Nanobody design against a bacterial acyltransferase

Target acyltransferase: THGIYYQANGRLSIGKGTYIAPNVGLITENHDVSEPNKRAGAKDVIIGEKCWIGMNSVILPGVTLGDHTVVGAGAIVTKSFLEGYCVIAGNPAKKIKEIEK

Starting nanobody, numbered sequentially along the chain: QVQLVESGGGLVQPGGSLRLSCAASGIFFFIYDKGWYRQAPGKQRELVARSTSSGTTTYADSVKGRFTISRDNDKSTVYLQMNSLKPEDTAVYYCNINLNDPDIGMEEESWGQGTQVTVSS

Predicted structure:
């Protein structure tokens, strides 16, 4: 497996059966230059069960993805998609398709 | 690679019913479009029913109202319920799964070996 980048200043949780393709960035903290007196970037990334995280995608701090979320190749995921059962793609990632339960 | 195994075919009288099953091996069955096709001797293979991963279904005109495609994602299985069967429905029925989505970055298609359905009096 090639090139998975972790920045693990927060917690990272990945559900059972989730596939993570090569060269995925999972970022659990970002730089909080705007609020220096708070603990910056201790934000979790939570990925549900049976998700497919596409090649060259990046998941930003604080993102939660529900079960059966498909992240398209090269997507930049800046917000949570709690319900799952969808395909998200693009930069910033948007829901482009529902997946029937 | 996804592999597909059909079952449920057989001999049935006109007006009868059969339920075809197609079991897939693969951890991401839910993202594929699923379909049933059929081929009678001497004829081209034709679409019978298709269900997209989002649940949109399409049926050949000749089977509308009589056949229903459905699926069970937990069992990685797609079904074809065939009611009010006619001699014209006699064919080998093939299961198909398809993923062609540039946003996911994958292209894959797979076919089963087929199951015979014969409707005769």
């Amino acid at each position: 497996t090639h090139g998975i980048y972790y920045q693990a200043n927060g917690r990272l949780s990945i559900g059972k059966g989730t596939y993570i393709a090569p060269n995925v960035g999972l970022i659990t903290e970002n730089h909080d230059v705007s609020e220096p007196n708070k603990r910056a970037g201790a934000k979790d990334v939570i990925i549900g069960e049976k998700c497919w995280i596409g090649m060259n995608s990046v998941i930003l701090p604080g993102v939660t993805l529900g079960d059966h979320t498909v992240v398209g190749a090269g997507a930049i995921v800046t917000k949570s998609f709690l319900e799952g059962y969808c395909v998200i793609a693009g930069n910033p990632a948007k829901k482009i398709k529902e997946i029937e339960k | 690679q996804v592999q597909l195994v059909e079952s449920g075919g057989g001999l049935v009288q006109p007006g009868g019913s059969l339920r075809l099953s197609c079991a897939a091996s693969g951890i991401f069955f839910f993202i594929y479009d699923k379909g049933w096709y059929r081929q009678a001797p001497g004829k081209q293979r034709e679409l019978v029913a298709r269900s997209t991963s989002s649940g949109t279904t399409t049926y050949a005109d000749s089977v509308k109202g009589r056949f229903t495609i459905s699926r069970d994602n937990d069992k990685s299985t797609v079904y074809l319920q065939m009611n009010s069967l006619k001699p014209e429905d006699t064919a080998v029925y093939y299961c198909n799964i398809n993923l062609n989505d540039p946003d996911i970055g994958m292209e894959e298609e797979s076919w089963g070996q087929g199951t015979q359905v014969t409707v005769s009096s």

All complexes described here were modelled, and the binding outcomes drawn from them are predictions rather than measurements.

1. The first mutant was F28L/K34R/I104L/M106Y. In CDR1, Phe28 lay against target Tyr19, Lys50 and Trp52, while Lys34 had no stable contact. In CDR3, Ile104 touched target Val70 and Val87, and Met106 touched Trp52. The modelled interface improved, making this the current lead. Leu28 gave up Tyr19, Leu104 traded Val87 for Trp52, Tyr106 stayed on Trp52, and Arg34 remained uninvolved. Binder Leu99 also reached Trp52. Closer nonpolar packing around that indole may have helped, though no swap could be credited alone.

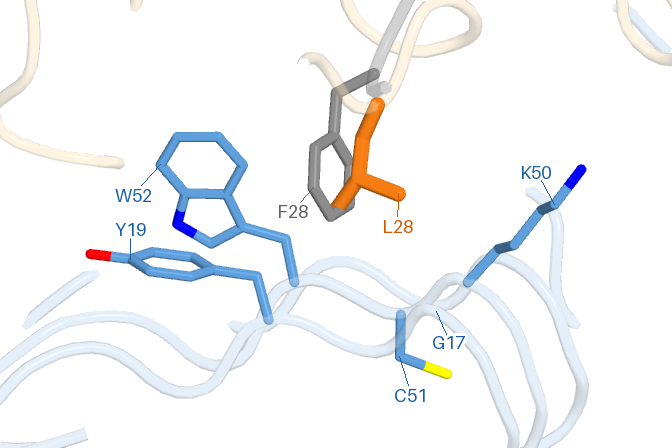
F28L beside target Tyr19, Lys50 and Trp52, with the old side chain gray, the new one orange and target residues blue. Dashes in these pictures mark polar contacts in a single prediction; the text goes by what most predictions agree on, which may be fewer bonds.

2. I31E/S53E/G55D/L104P altered all three CDRs. Ile31 touched target Trp52, and Leu104 both Trp52 and Val70; Ser53 shared a backbone hydrogen bond with target Glu100, which Gly55 grazed. Predicted affinity fell sharply, and no reliable binding mode emerged. Acids near Glu100 and lost hydrophobic packing were both plausible causes.

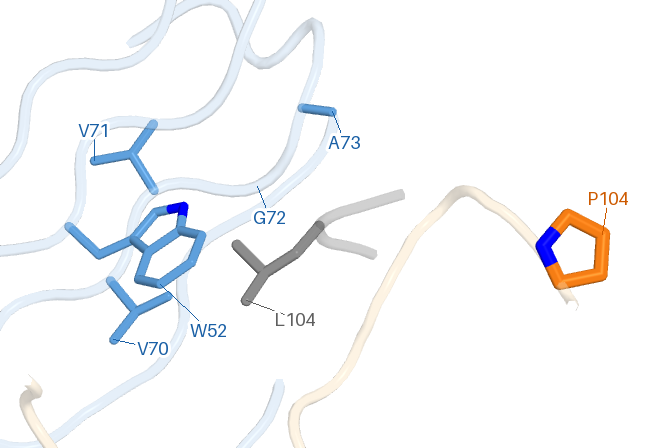
L104P, overlaid on the earlier design's pose, near target Trp52, Val70 and Ala73.

3. G55R/D103N replaced the CDR2 glycine near target Glu100 and the CDR3 aspartate that touched target Ile96 and hydrogen-bonded to Ala73, backbone to backbone. Predicted binding was weaker. Arg55 packed against Glu100 and formed a salt bridge with it, while Asn103 kept the old contacts, so the contacts did not explain the loss.

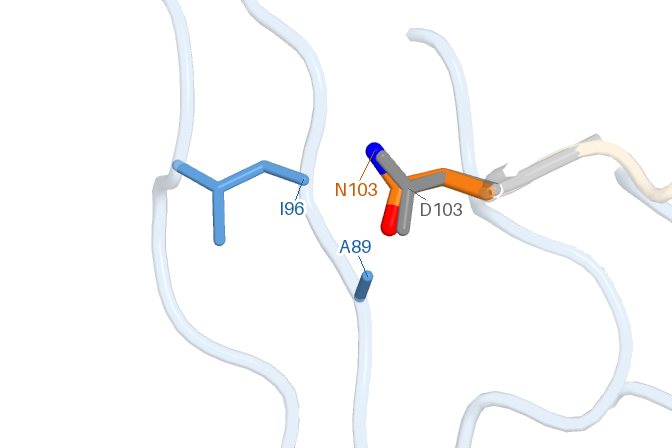
D103N with target Ala89 and Ile96.

4. In L28M/F30Y/L99W/D101F, the outgoing Leu28 touched target Lys50 and Trp52, and Phe30 rested on target His68, Val70 and Ile99. Leu99 touched Trp52, and Asp101 formed a salt bridge with target Lys97. The result was a large predicted loss, with no dependable pose. Added aromatic bulk or removal of the charge pair may have contributed.

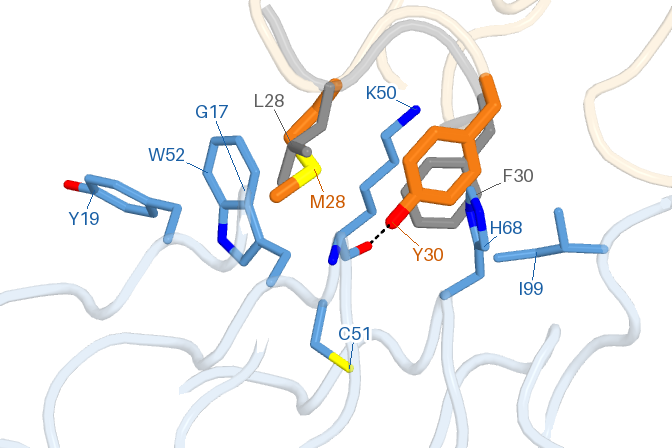
F30Y and L28M among target Tyr19, Lys50, Trp52, His68 and Ile99.

5. G55L changed only the glycine that brushed target Glu100. The modelled interface deteriorated badly, and the nanobody could not be placed with confidence. Glycine may have allowed a CDR2 turn that other residues adopt less easily, and leucine, unlike arginine, offered the nearby carboxylate nothing in compensation.

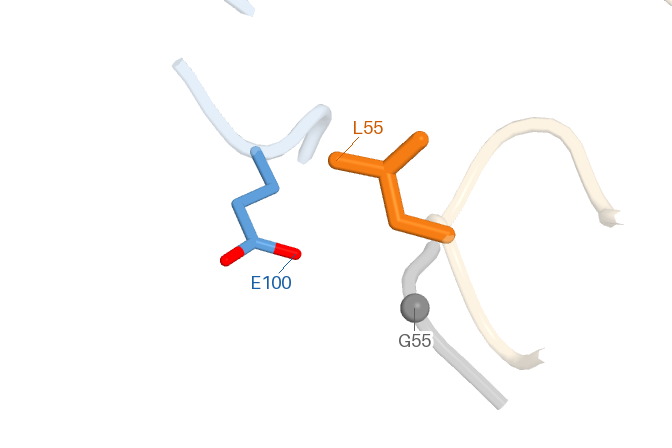
G55L next to target Glu100.

6. L99R put a charge where a CDR3 leucine had packed against target Trp52. Predicted affinity was much lower. Arg99 found no lasting partner. Binder Leu28 left target Lys50, and the hydrogen bonds from binder Asn73 and Asp103 to the backbones of target Glu100 and Ala73 disappeared. Binder Asp74 gained a salt bridge to Lys50 and Leu104 reached target Val87, suggesting that disturbing the nonpolar cluster had shifted the whole binder.

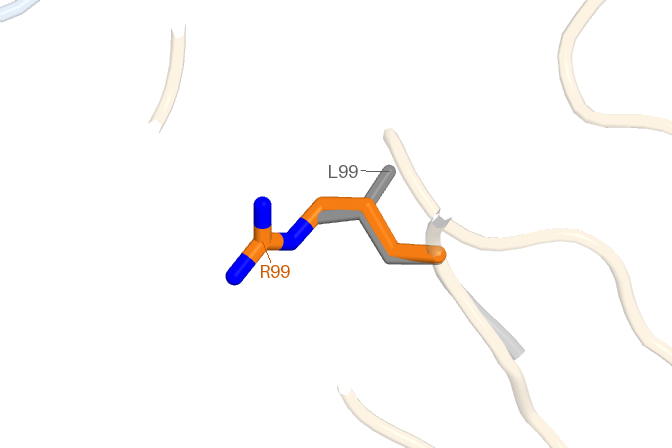
L99R, with the old binder overlaid on the new pose and no target residue close enough to draw.

7. D103Y returned to the aspartate that touched target Ile96 and bonded to the Ala73 backbone. Predicted affinity increased, and this mutant became the current lead. Tyr103 kept both interactions and added target Ala89, although binder Arg71 lost its hydrogen bond to the target's Glu100 backbone. The ring probably covered the nonpolar Ala89 and Ile96 patch better than a short polar side chain, while the backbone bond required no particular side chain.

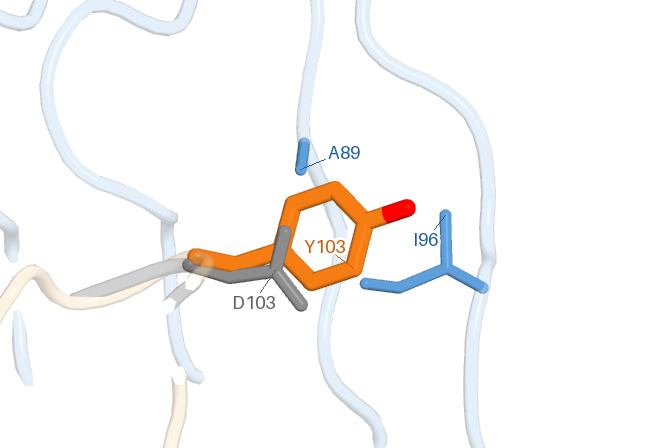
D103Y with target Ala89 and Ile96.

8. L28F/Y106R changed two residues touching target Trp52, with Leu28 also touching Lys50. Predicted binding was far weaker. Phe28 added target Tyr19 and Cys51, and Arg106 still reached Trp52, but binder Leu99 lost Trp52 and Phe30 lost a contact with target Tyr85. Either swap could have unsettled the packing around the indole.

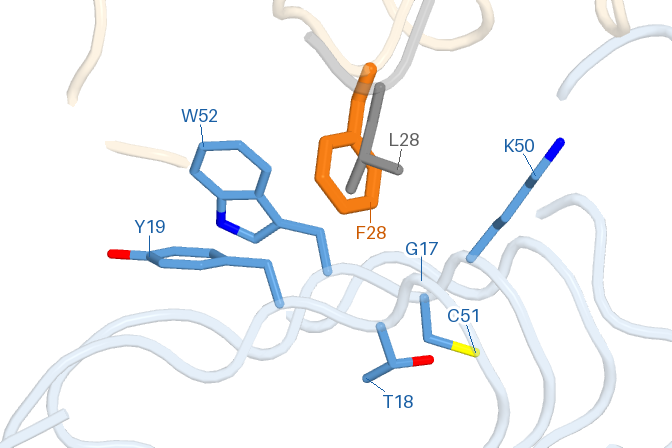
L28F near target Tyr19, Lys50, Cys51 and Trp52.

9. Next came F30Y/S53P. Phe30 sat on target His68, Val70, Tyr85 and Ile99, while Ser53 hydrogen-bonded to target Lys97 and the Glu100 backbone. This gave a predicted loss. Tyr30 exchanged Tyr85 for target Lys50, also bonding to its backbone. Pro53 retained the Glu100 bond but lost Lys97. The missing serine hydroxyl or the repositioned ring may have outweighed the new bond.

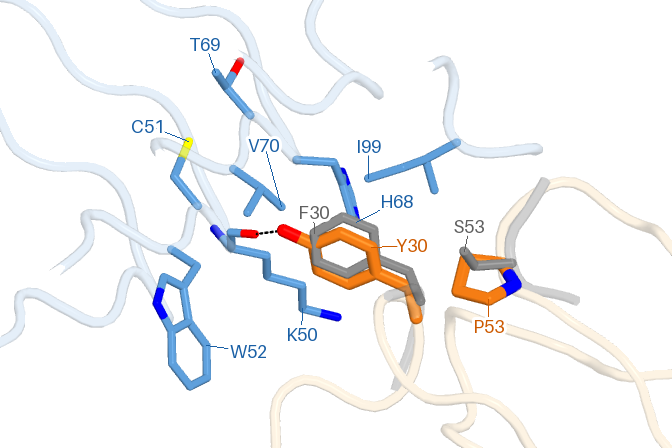
F30Y and S53P, with target Lys50, His68, Val70 and Ile99.

10. F30N/Y32R/S53Q/L104G revisited Phe30 and Ser53, with those same contacts, along with Tyr32, at the edge of target Trp52, and Leu104, on Trp52 and Val70. Predicted affinity decreased steeply, leaving no trustworthy pose. Removing two hydrophobic side chains from target Val70 was a likely contributor.

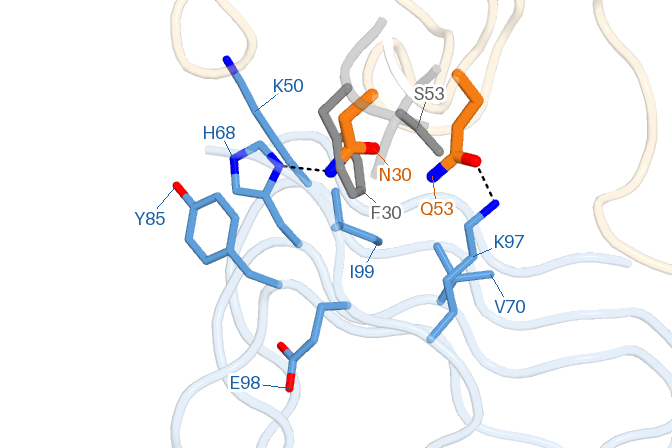
F30N and S53Q, with target His68, Val70, Tyr85, Lys97 and Ile99.

11. F30S/G55H/L99I/Y103M replaced Phe30 on the target's His68 and Val70 patch, Gly55 near Glu100, Leu99 on Trp52, and Tyr103 on Ala89 and Ile96. A large predicted loss followed, and the modelled placement was uncertain. Two contacting rings and the CDR2 glycine had gone together, so the cause could not be narrowed down.

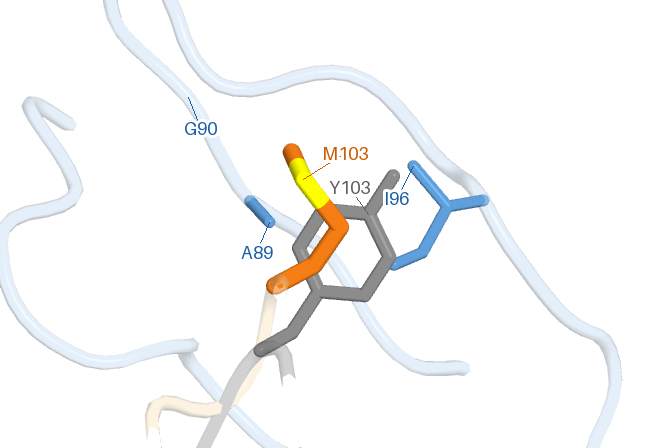
Y103M beside target Ala89, Gly90 and Ile96.

12. S54K/Y103E/L104F/Y106R took in Ser54, which hydrogen-bonded to the target's Glu98 backbone, and three CDR3 residues: Tyr103 on target Ala89 and Ile96, Leu104 on Trp52 and Val70, and Tyr106 on Trp52. The modelled interface deteriorated severely and had no well-defined pose. Charges in place of the two tyrosines may have suited these nonpolar surfaces poorly.

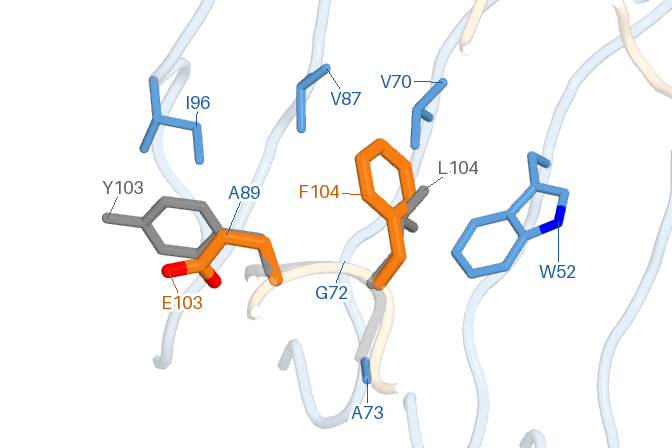
Y103E and L104F among target Trp52, Val70, Ala89 and Ile96.

13. L28F/D101G/L104F/Y106R changed three residues touching target Trp52, plus Asp101, the salt-bridge partner of target Lys97. Predicted affinity was far lower. Phe28 spread onto target Gly17, Thr18, Tyr19 and Cys51, and Arg106 kept Trp52. Gly101 made no stable contact, Phe104 retained only target Val70, and binder Phe30 traded target Tyr85 for Lys50. The wider CDR1 footprint apparently did not offset the other changes.

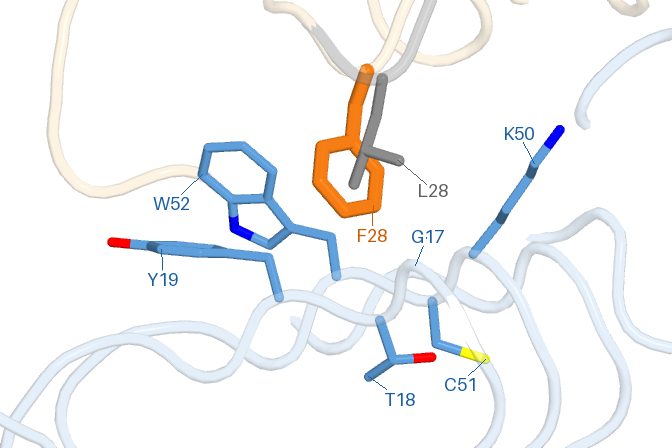
L28F with target Gly17, Thr18, Tyr19, Lys50, Cys51 and Trp52.

14. L104F alone enlarged the leucine spanning target Trp52 and Val70. Predicted binding was much weaker. Phe104 touched both residues, but binder Leu99 came off Trp52 and Phe30 again traded target Tyr85 for Lys50. The rigid ring probably crowded its neighbours in a space better suited to an aliphatic side chain.

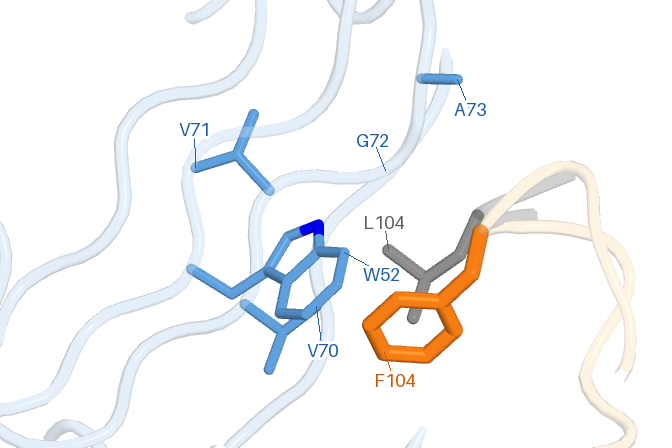
L104F beside target Trp52, Val70 and Ala73.

15. I31Y/T52D paired a swap at Ile31, which in the current lead touched target Val70, with one at CDR2 Thr52, which had no persistent contact. There was a predicted gain, and the mutant took over as the current lead. Tyr31 spanned target Trp52, Val70, Val87 and Ile99, and binder Tyr32 settled onto Trp52. Binder Phe30 lost target Tyr85, and Asn73 lost its bond to the target's Glu100 backbone. Asp52 stayed out of contact. Broader hydrophobic coverage by Tyr31 was a plausible reason, but the swaps were never separated.

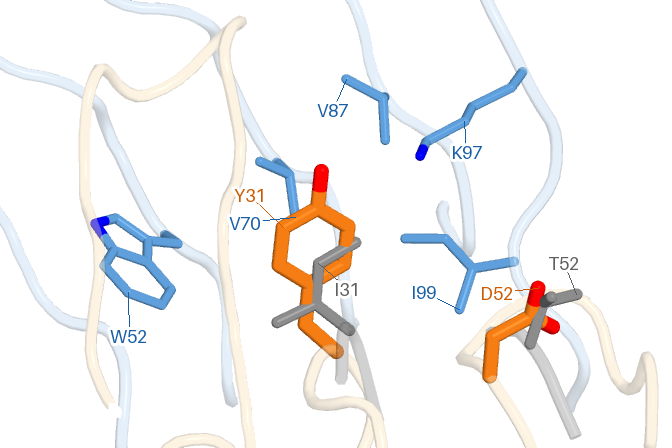
I31Y and T52D, with target Trp52, Val70, Val87, Lys97 and Ile99.

16. L99P/L104Q replaced two CDR3 leucines on target Trp52, the second also touching Val70. Predicted affinity dropped greatly, and no convincing complex was modelled. Proline may have distorted the loop, while glutamine would have brought a polar amide onto a hydrophobic surface.

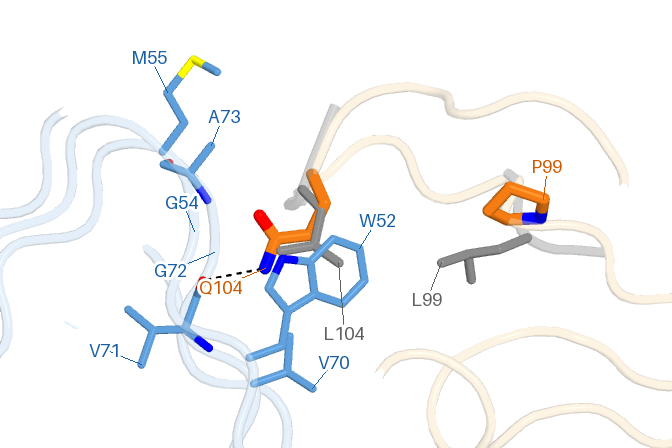
L104Q and L99P near target Trp52, Gly54, Met55 and Val70.

17. L28F by itself restored the starting residue where leucine touched target Lys50 and Trp52. The predicted loss was large. Phe28 added target Tyr19 and Cys51, and binder Tyr31 reached target Lys97, but binder Tyr32 lost Trp52. As in mutant 8, phenylalanine here coincided with another residue leaving the indole, suggesting that the smaller leucine let its neighbours pack better.

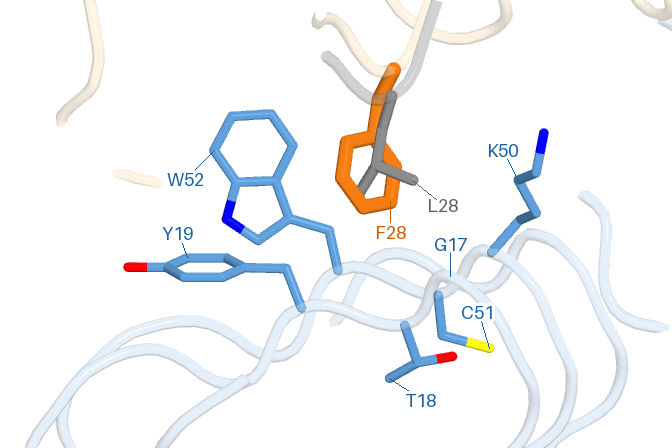
L28F against target Tyr19, Lys50, Cys51 and Trp52.

The best design overall was mutant 15, carrying F28L/I31Y/K34R/T52D/D103Y/I104L/M106Y. Its interface was confidently modelled, and its predicted binding was far stronger than that of the starting nanobody.

Final sequence: QVQLVESGGGLVQPGGSLRLSCAASGILFFYYDRGWYRQAPGKQRELVARSDSSGTTTYADSVKGRFTISRDNDKSTVYLQMNSLKPEDTAVYYCNINLNDPYLGYEEESWGQGTQVTVSS

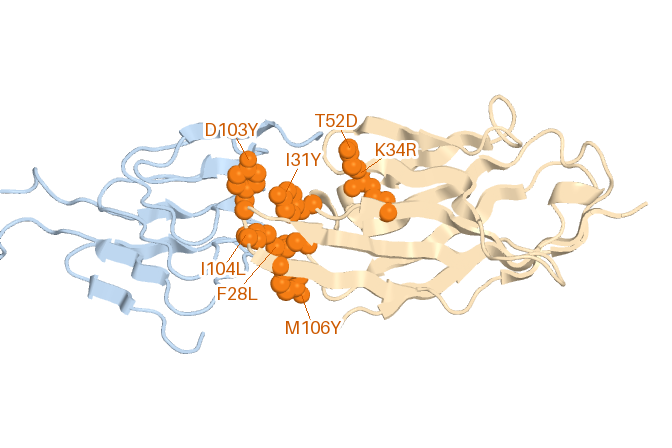
The final complex, with the target pale blue, the binder pale orange and side chains that differ from the start as orange spheres.

The predictions favored a closely fitted hydrophobic cluster around target Trp52 and Val70. Binder Leu28, Tyr31, Tyr32, Leu99, Leu104 and Tyr106 all touched Trp52, while Phe30, Tyr31 and Leu104 covered Val70. Single swaps supported leucine over phenylalanine at binder positions 28 and 104, leucine over arginine at 99, and tyrosine over aspartate at 103, facing target Ala89 and Ile96. Aromatic residues also appeared to suit positions 30, 31 and 106, although those were only tested in combinations.

At the polar edge, the favored design kept the Ser53 backbone bond and the framework Arg71 salt bridge to target Glu100, along with the Tyr103 backbone bond to target Ala73. The predictions argued against replacing binder Gly55, putting charged or strongly polar side chains into the Trp52 cluster, or enlarging its leucines. Extra contacts from one residue were a poor guide to predicted affinity when they came at the expense of its neighbours' packing on Trp52.